Interviewer: The starting design is a nanobody against an ArsR/SmtB family metalloregulator transcription factor from Actinomycetes.

Target: MDADSRCGRHVESPYVELAVEVFSMLADATRVRIVLALADGELAVNDLAERVGKSPAAVSQHLAKLRLARVVSTRQEGTRVFYRLMNEHARQLVADAIFQAEHQLGGTPAHHHGEASDADRTA

Starting binder: QVQLVESGGGLVQAGGSLRLSCAASGSISRAFRTGWYRQAPGKQRELVAAIYLGGSTLYADSVKGRFTLSRDNAKNTVYLQMNSLKPEDTAVYYCNVLIYRDYWGQGTQVTVSS

Predicted complex (target, then binder):
Amino acid sequence: MDADSRCGRHVESPYVELAVEVFSMLADATRVRIVLALADGELAVNDLAERVGKSPAAVSQHLAKLRLARVVSTRQEGTRVFYRLMNEHARQLVADAIFQAEHQLGGTPAHHHGEASDADRTA
Amino acid sequence: QVQLVESGGGLVQAGGSLRLSCAASGSISRAFRTGWYRQAPGKQRELVAAIYLGGSTLYADSVKGRFTLSRDNAKNTVYLQMNSLKPEDTAVYYCNVLIYRDYWGQGTQVTVSS
């Protein structure tokens, strides 16, 4: 009996729904920027907010979703909470997504001319 | 904060070679993307070559087989070896590193005369 006798016409994995949940959590520009910001280590919410250009409240809501999806974890030091990537997989997924997007566009970045202004940083 | 300084540009005859260097003021070993872009007058900036976290590389079709990207993490330096240069390669070449945001150098002019 070959490998596809009962389930060979479809991709079957007990982890398909889990993988979709991970992709759903990364299907948001702010959450991708949070993953980028955490690539080199842990940060508190206010530092993350500054780096991604969003309010601390907005970043906290995204971090709660990423924590529930087990993309990030926390460490407490006194009254401060620091966020970090759970492991290297989220970093690599984001890197692969950026590579794929640039391959599709032939490498022309939409905003490579330094269009990031002071207004973009503060908005 | 990362500062990027390009060098190695200049004027060269068609068929010649140049090696561009980009020195980074901080570590680039964990960057999501490191590479070179170029912009010719009246055109949009385009990717020339990049290496991504995990080792995947991308070259513009127009430079494949002629240009080679390399990175020296110990020196925080990225290189672009440009061989068999054509007048169409004339542009300002920009070093780029993506960490949590894109960092850009000031650019270095490459001019290829026929």

With each chain numbered sequentially, not by an antibody scheme, how does the binder sit?

Designer: It lies mainly against target helices. In CDR1, R30 forms salt bridges with target D40 and E88, R33 forms one with target E102, and F32 covers a patch around target L36 and A95. In CDR2, Y52, L53, S56 and L58 line the target helix from R91 to H103. In CDR3, Y100 rests against target A37 and R51. All structures and binding changes here are computed predictions, not measurements.

Interviewer: What does Y52F with G54R do to binding?

Designer: It greatly impairs predicted binding. Binder Y52 lies against target I98 and F99 and hydrogen-bonds to E102, using a hydroxyl that phenylalanine lacks. Arginine adds bulk where glycine only grazes target Q92. The variant has no reliable pose, and either replacement could be responsible.

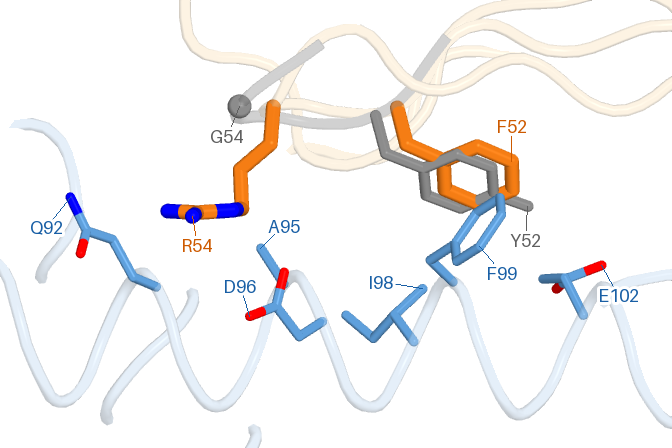
Y52F and G54R near target Q92, I98, F99 and E102, with old side chains gray, new ones orange and target residues blue. Throughout, dashed lines are the polar contacts of just the one model drawn; only those that persist from model to model count as bonds in the text.

Interviewer: True or false: G54F alone would favor binding over the incumbent, the best design so far.

Designer: False; it is predicted to disfavor binding strongly. The new contacts are uncertain, but this CDR2 position beside target Q92 may lack room for a ring, or need glycine's backbone flexibility.

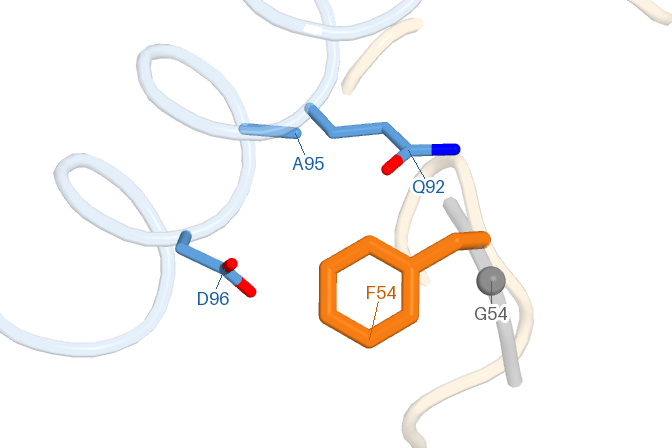
G54F beside target Q92, A95 and D96.

Interviewer: Does the variant with Y52D, G54T and S56H show enhanced affinity?

Designer: No, predicted affinity is much diminished, with no dependable pose. Aspartate removes the ring and may repel target E102, threonine replaces the flexible glycine, and histidine enlarges a residue touching target F99. Their effects cannot be separated.

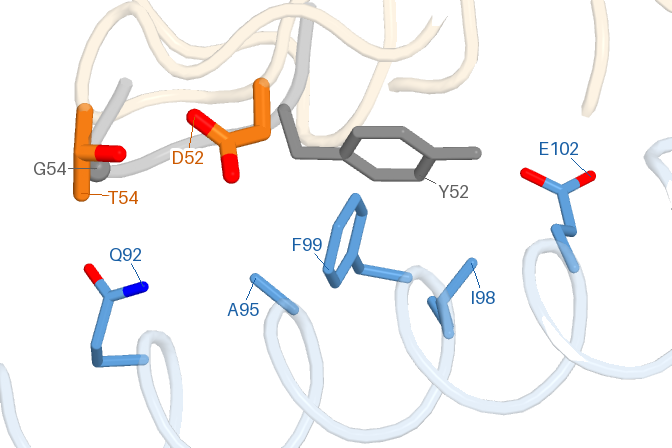
Y52D and G54T overlaid on the incumbent's pose, near target Q92, F99 and E102.

Interviewer: Does binding rise after R30G with L53I?

Designer: No, it falls in the prediction. Glycine cannot keep the salt bridges to target D40 and E88. Isoleucine branches closer to the backbone than leucine and may fit target R91 and A95 less well, though the pose is unresolved.

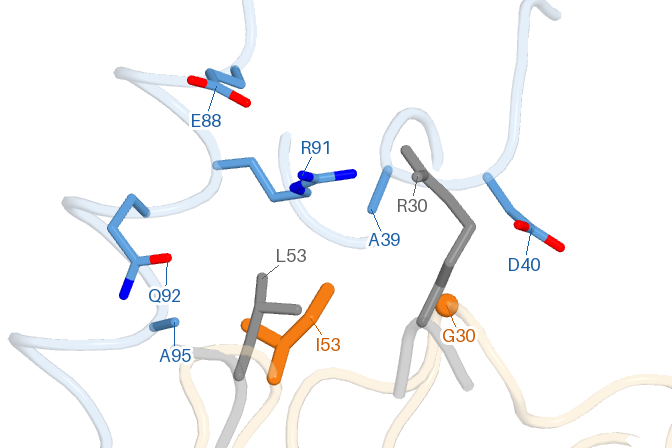
R30G and L53I with target D40, E88, R91 and A95.

Interviewer: Briefly, how does R33I with Y52R change binding?

Designer: It sharply erodes modelled binding. Both original residues engage target E102, by salt bridge and hydrogen bond respectively. No clear pose emerges, so moving the positive charge to binder position 52 apparently cannot replace that arrangement.

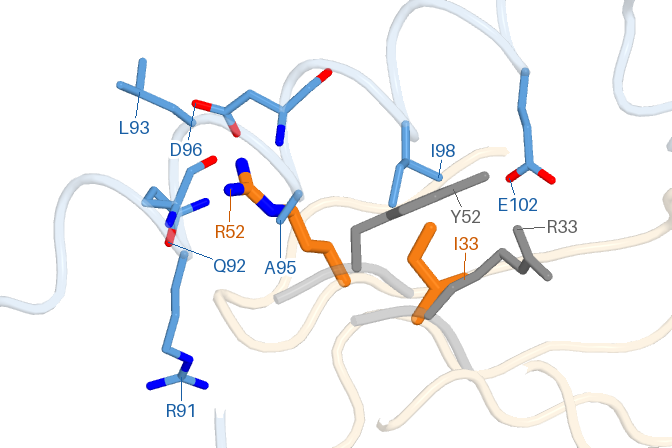
R33I and Y52R overlaid on the incumbent's pose, near target D96, I98 and E102.

Interviewer: Estimate whether L53H, S56G and Y100M together improve, impair or maintain binding.

Designer: They are expected to impair it severely. The original residues touch target R91 and A95, F99, and A37 and R51, respectively. Disturbing all these patches may cost too much packing, but the new contacts are unknown.

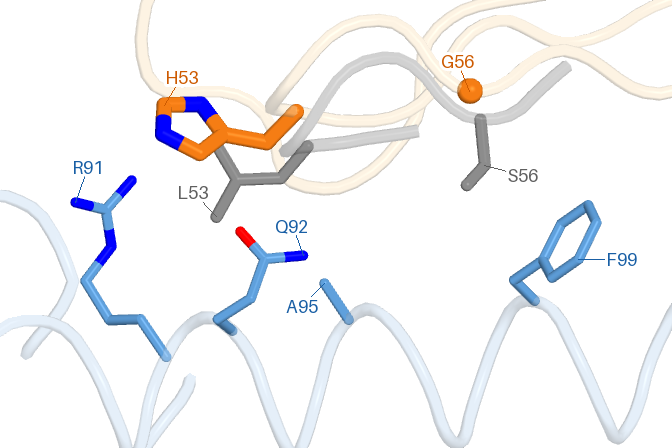
L53H and S56G overlaid on the incumbent's pose, near target R91, A95 and F99.

Interviewer: Explain what Y52G does to binding.

Designer: It greatly impairs predicted binding, leaving no trustworthy pose. Glycine removes both the ring against target I98 and F99 and the hydroxyl that reaches E102. As a lone replacement, it shows that this tyrosine matters to the prediction.

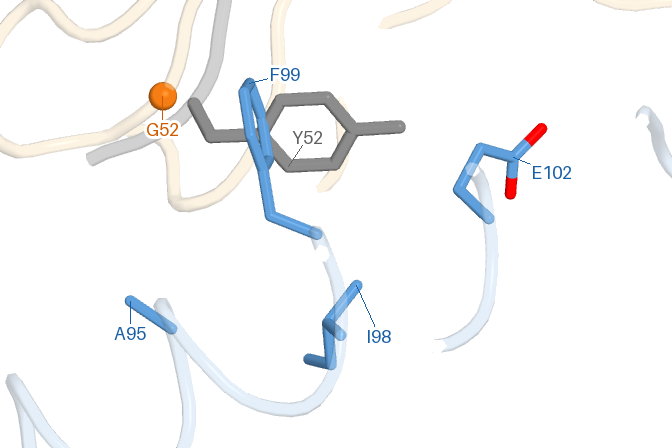
Y52G beside target I98, F99 and E102.

Interviewer: True or false: L53I, T57S and Y100A together would favor binding.

Designer: False; they are predicted to disfavor it. Alanine probably gives up tyrosine's packing against target A37 and R51, while binder T57 only skims target F99. The pose is uncertain, and L53I, beside target R91 and A95, may also contribute.

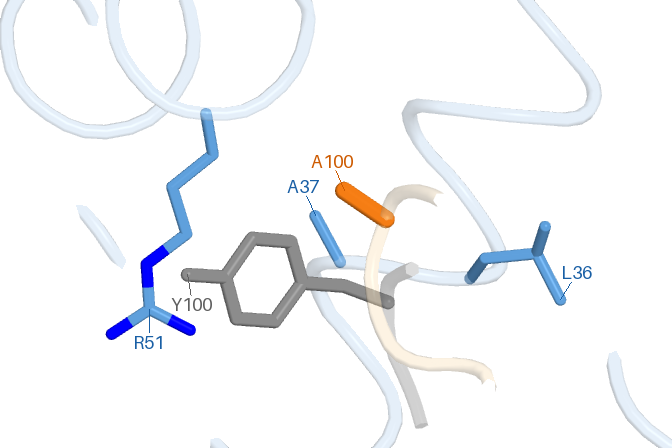
Y100A near target L36, A37 and R51.

Interviewer: Does the I99R variant show enhanced affinity over the incumbent?

Designer: Yes, predicted affinity is enhanced. Isoleucine in CDR3 hardly reaches target L36 and D40, whereas the longer, positive arginine forms a salt bridge with D40. Binder R30 loses its own bridge to that aspartate, and binder L58 leaves target F99, but the trade appears worthwhile. This variant becomes the incumbent.

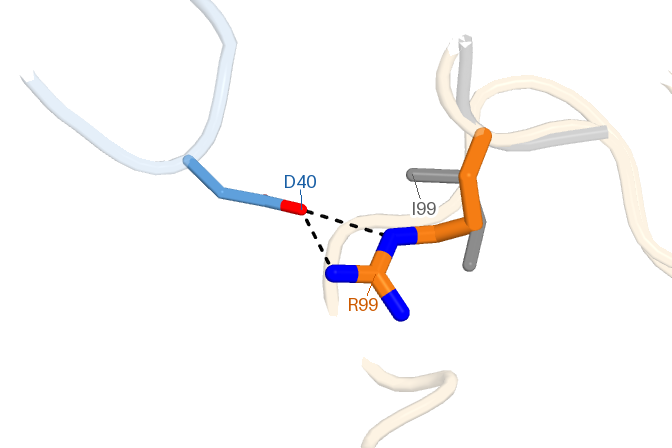
I99R and target D40, with the earlier binder overlaid on the variant's pose.

Interviewer: Determine whether binding rises after F32T, T57I and L58N.

Designer: Yes, computed binding rises, and the pose shifts. Binder T32 keeps target L36 and A95 but gives up A39, R91 and V94. Binder I57, like the threonine, only brushes target F99. Where leucine touches target E102 and H103, binder N58 touches F99 and H103 and hydrogen-bonds to the latter. That bond may help, though no replacement is isolated. All three carry forward.

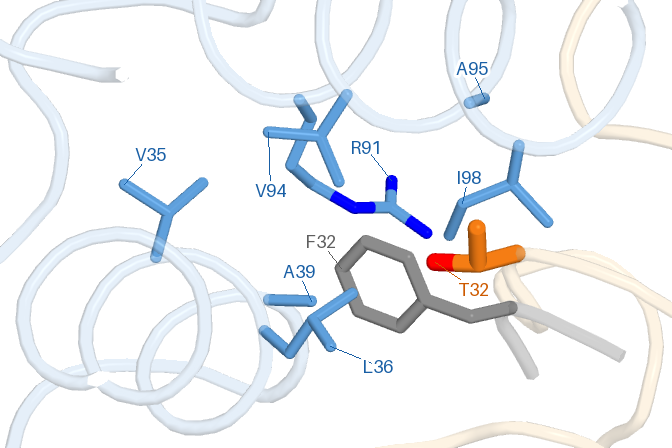
F32T among target L36, A39, R91, V94 and A95.

Interviewer: How do Y52K, G54P and Y100N change binding?

Designer: They erode predicted binding heavily, and no pose is convincing. The variant loses the rings against target I98 and F99 and against A37 and R51, while proline may strain the loop near target Q92.

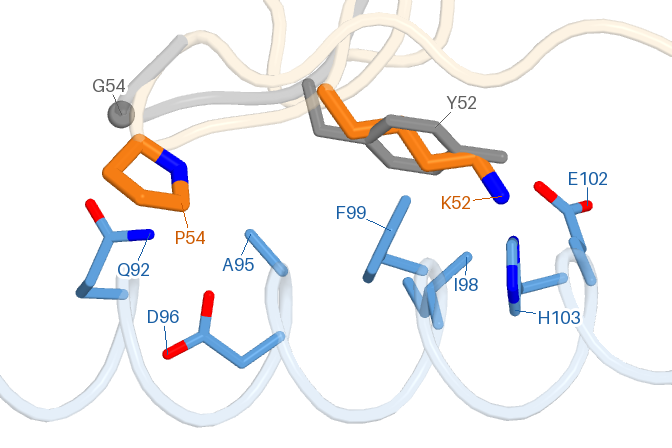
Y52K and G54P overlaid on the incumbent's pose, near target Q92, F99 and E102.

Interviewer: Is I57L with R101K likely to improve, impair or maintain binding?

Designer: It is expected to improve it. Binder position 57 still only grazes target F99, and position 101 has no stable target contact before or after, so the contacts do not explain the gain. Both replacements join the incumbent.

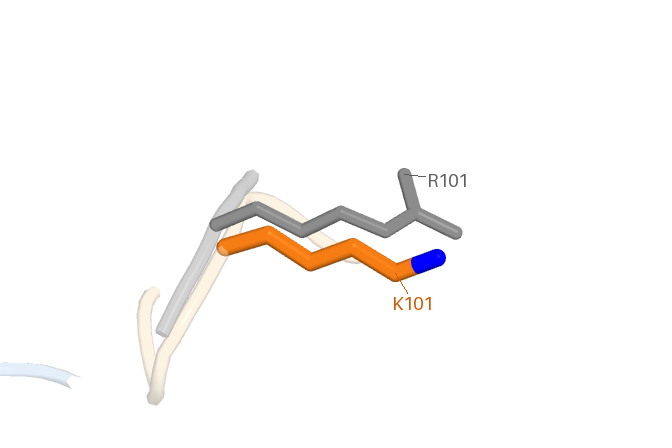
R101K, with no target residue close enough to draw.

Interviewer: What does T32F with R33K do to binding?

Designer: It greatly impairs modelled binding, with no reliable placement. Phenylalanine returns bulk beside target L36 and A95, while lysine shortens the side chain bridging to target E102. The original ring may no longer suit the shifted pose.

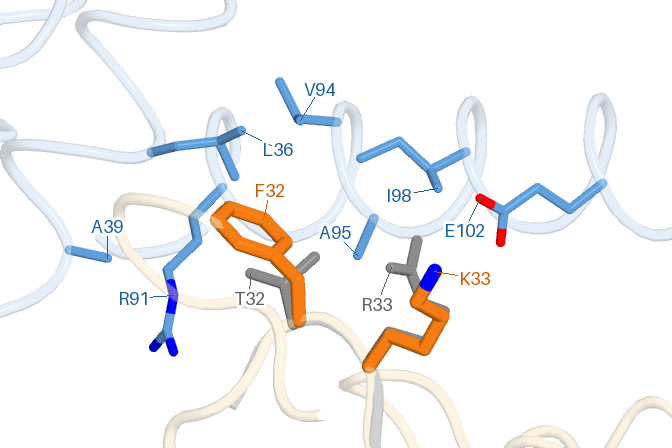
T32F and R33K overlaid on the incumbent's pose, near target L36, A95 and E102.

Interviewer: True or false: R33K alone would favor binding.

Designer: False; it is predicted to disfavor binding, though less than the pair, suggesting that T32F adds harm there. Lysine keeps the salt bridge to target E102 but loses arginine's packing against it. The pose shifts, and binder Y37 gains a hydrogen bond to that glutamate. Charge alone seems insufficient.

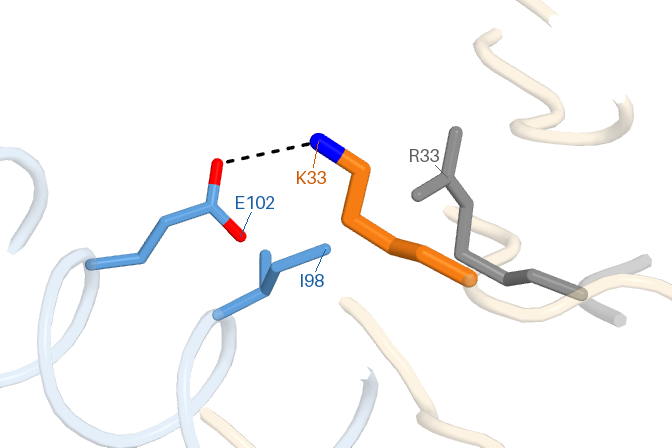
R33K beside target I98 and E102.

Interviewer: Does the N58K variant show enhanced affinity?

Designer: No, computed affinity is diminished. Lysine still touches target F99 and hydrogen-bonds to its backbone, and in the shifted pose binder Y37 bonds to target E102. However, asparagine's packing and hydrogen bond with target H103 disappear, which suggests they are worth more.

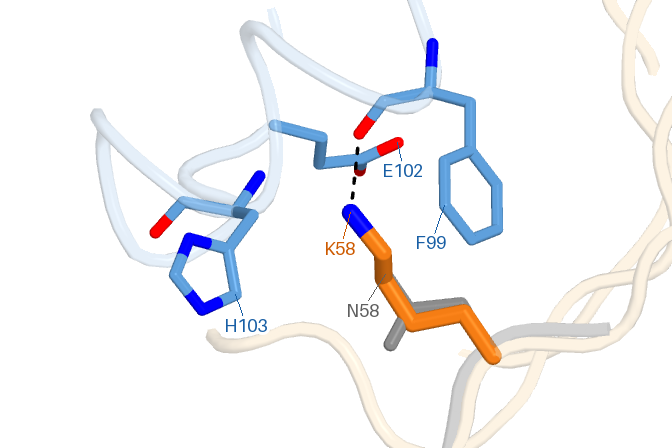
N58K near target F99, E102 and H103, with the earlier binder overlaid on the variant's pose.

Interviewer: Does binding rise after G54S?

Designer: No, predicted binding falls. Serine only skims target Q92 and D96, the pose moves, and binder L53 loses its backbone hydrogen bond to target Q92. Even a small side chain seems to disturb the loop, consistent with the larger loss from phenylalanine.

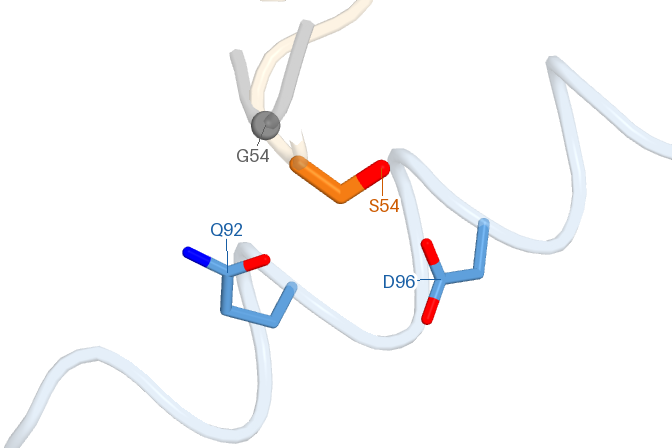
G54S beside target Q92 and D96.

Interviewer: Briefly, how does Y52H with L57V change binding?

Designer: It sharply erodes predicted binding. Yet histidine keeps the contacts with target I98, F99 and E102, hydrogen bond included, and valine still grazes F99. Binder N58 loses its packing against target H103, but the contacts hardly explain so large a drop.

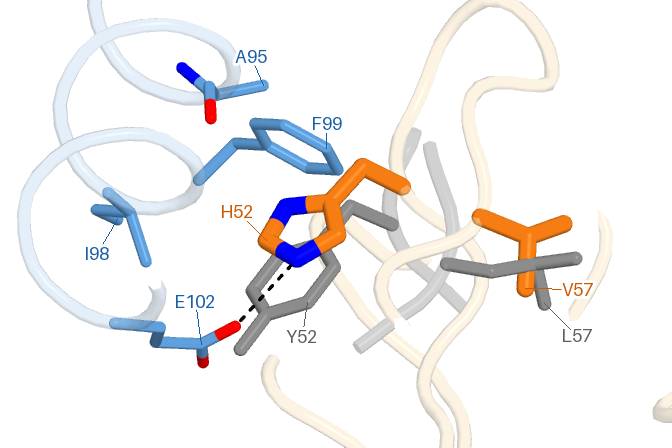
Y52H and L57V with target I98, F99 and E102.

Interviewer: Estimate whether L53K improves, impairs or maintains binding.

Designer: It is expected to impair it severely. Leucine fits against target R91, Q92 and A95. Lysine keeps the backbone hydrogen bond to Q92 but packs only against R91, whose positive charge probably repels it. The pose shifts, bringing binder Y52 against target E102, while binder R30 loses its bridge to target E88.

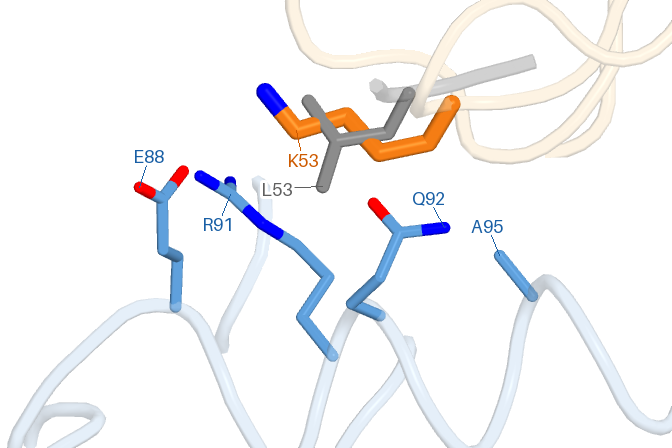
L53K near target E88, R91, Q92 and A95.

Interviewer: Explain what T32M with Y100I does to binding.

Designer: It greatly impairs computed binding despite broader contact. Methionine adds target R91 and V94, and isoleucine adds target L36 and V52. As the pose shifts, binder L98 meets target I98, but binder N58 stops packing against target H103. Extra packing here may unsettle the fit elsewhere, though neither replacement is isolated.

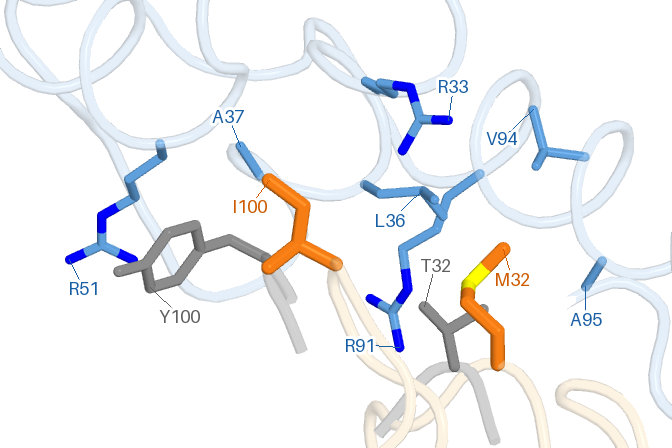
T32M and Y100I with target L36, A37, R51, R91 and V94.

Interviewer: Which design is best overall?

Designer: The incumbent carrying F32T, T57L, L58N, I99R and R101K. It is predicted to bind far better than the start, with a confidently modelled interface.

Final binder: QVQLVESGGGLVQAGGSLRLSCAASGSISRATRTGWYRQAPGKQRELVAAIYLGGSLNYADSVKGRFTLSRDNAKNTVYLQMNSLKPEDTAVYYCNVLRYKDYWGQGTQVTVSS

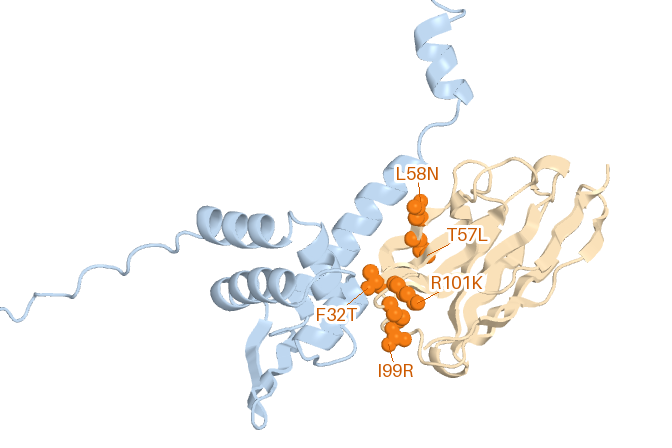
The final complex, with the target pale blue, the binder pale orange and side chains that differ from the start as orange spheres.

Interviewer: What does this target want from a binder?

Designer: The predictions favor binder arginines at 30, 33 and 99, paired with target E88, E102 and D40 respectively. Along the target helix, they favor tyrosine at 52 for I98, F99 and E102, leucine at 53 for R91, Q92 and A95, and glycine at 54. With less direct support, they favor asparagine at 58 bonding to target H103, compact threonine at 32 by target L36, serine at 56 on target F99, and tyrosine at 100 over target A37 and R51.

They disfavor side chains at binder position 54, losing the tyrosine at 52, lysine at 33, 53 or 58, and probably renewed bulk at 32.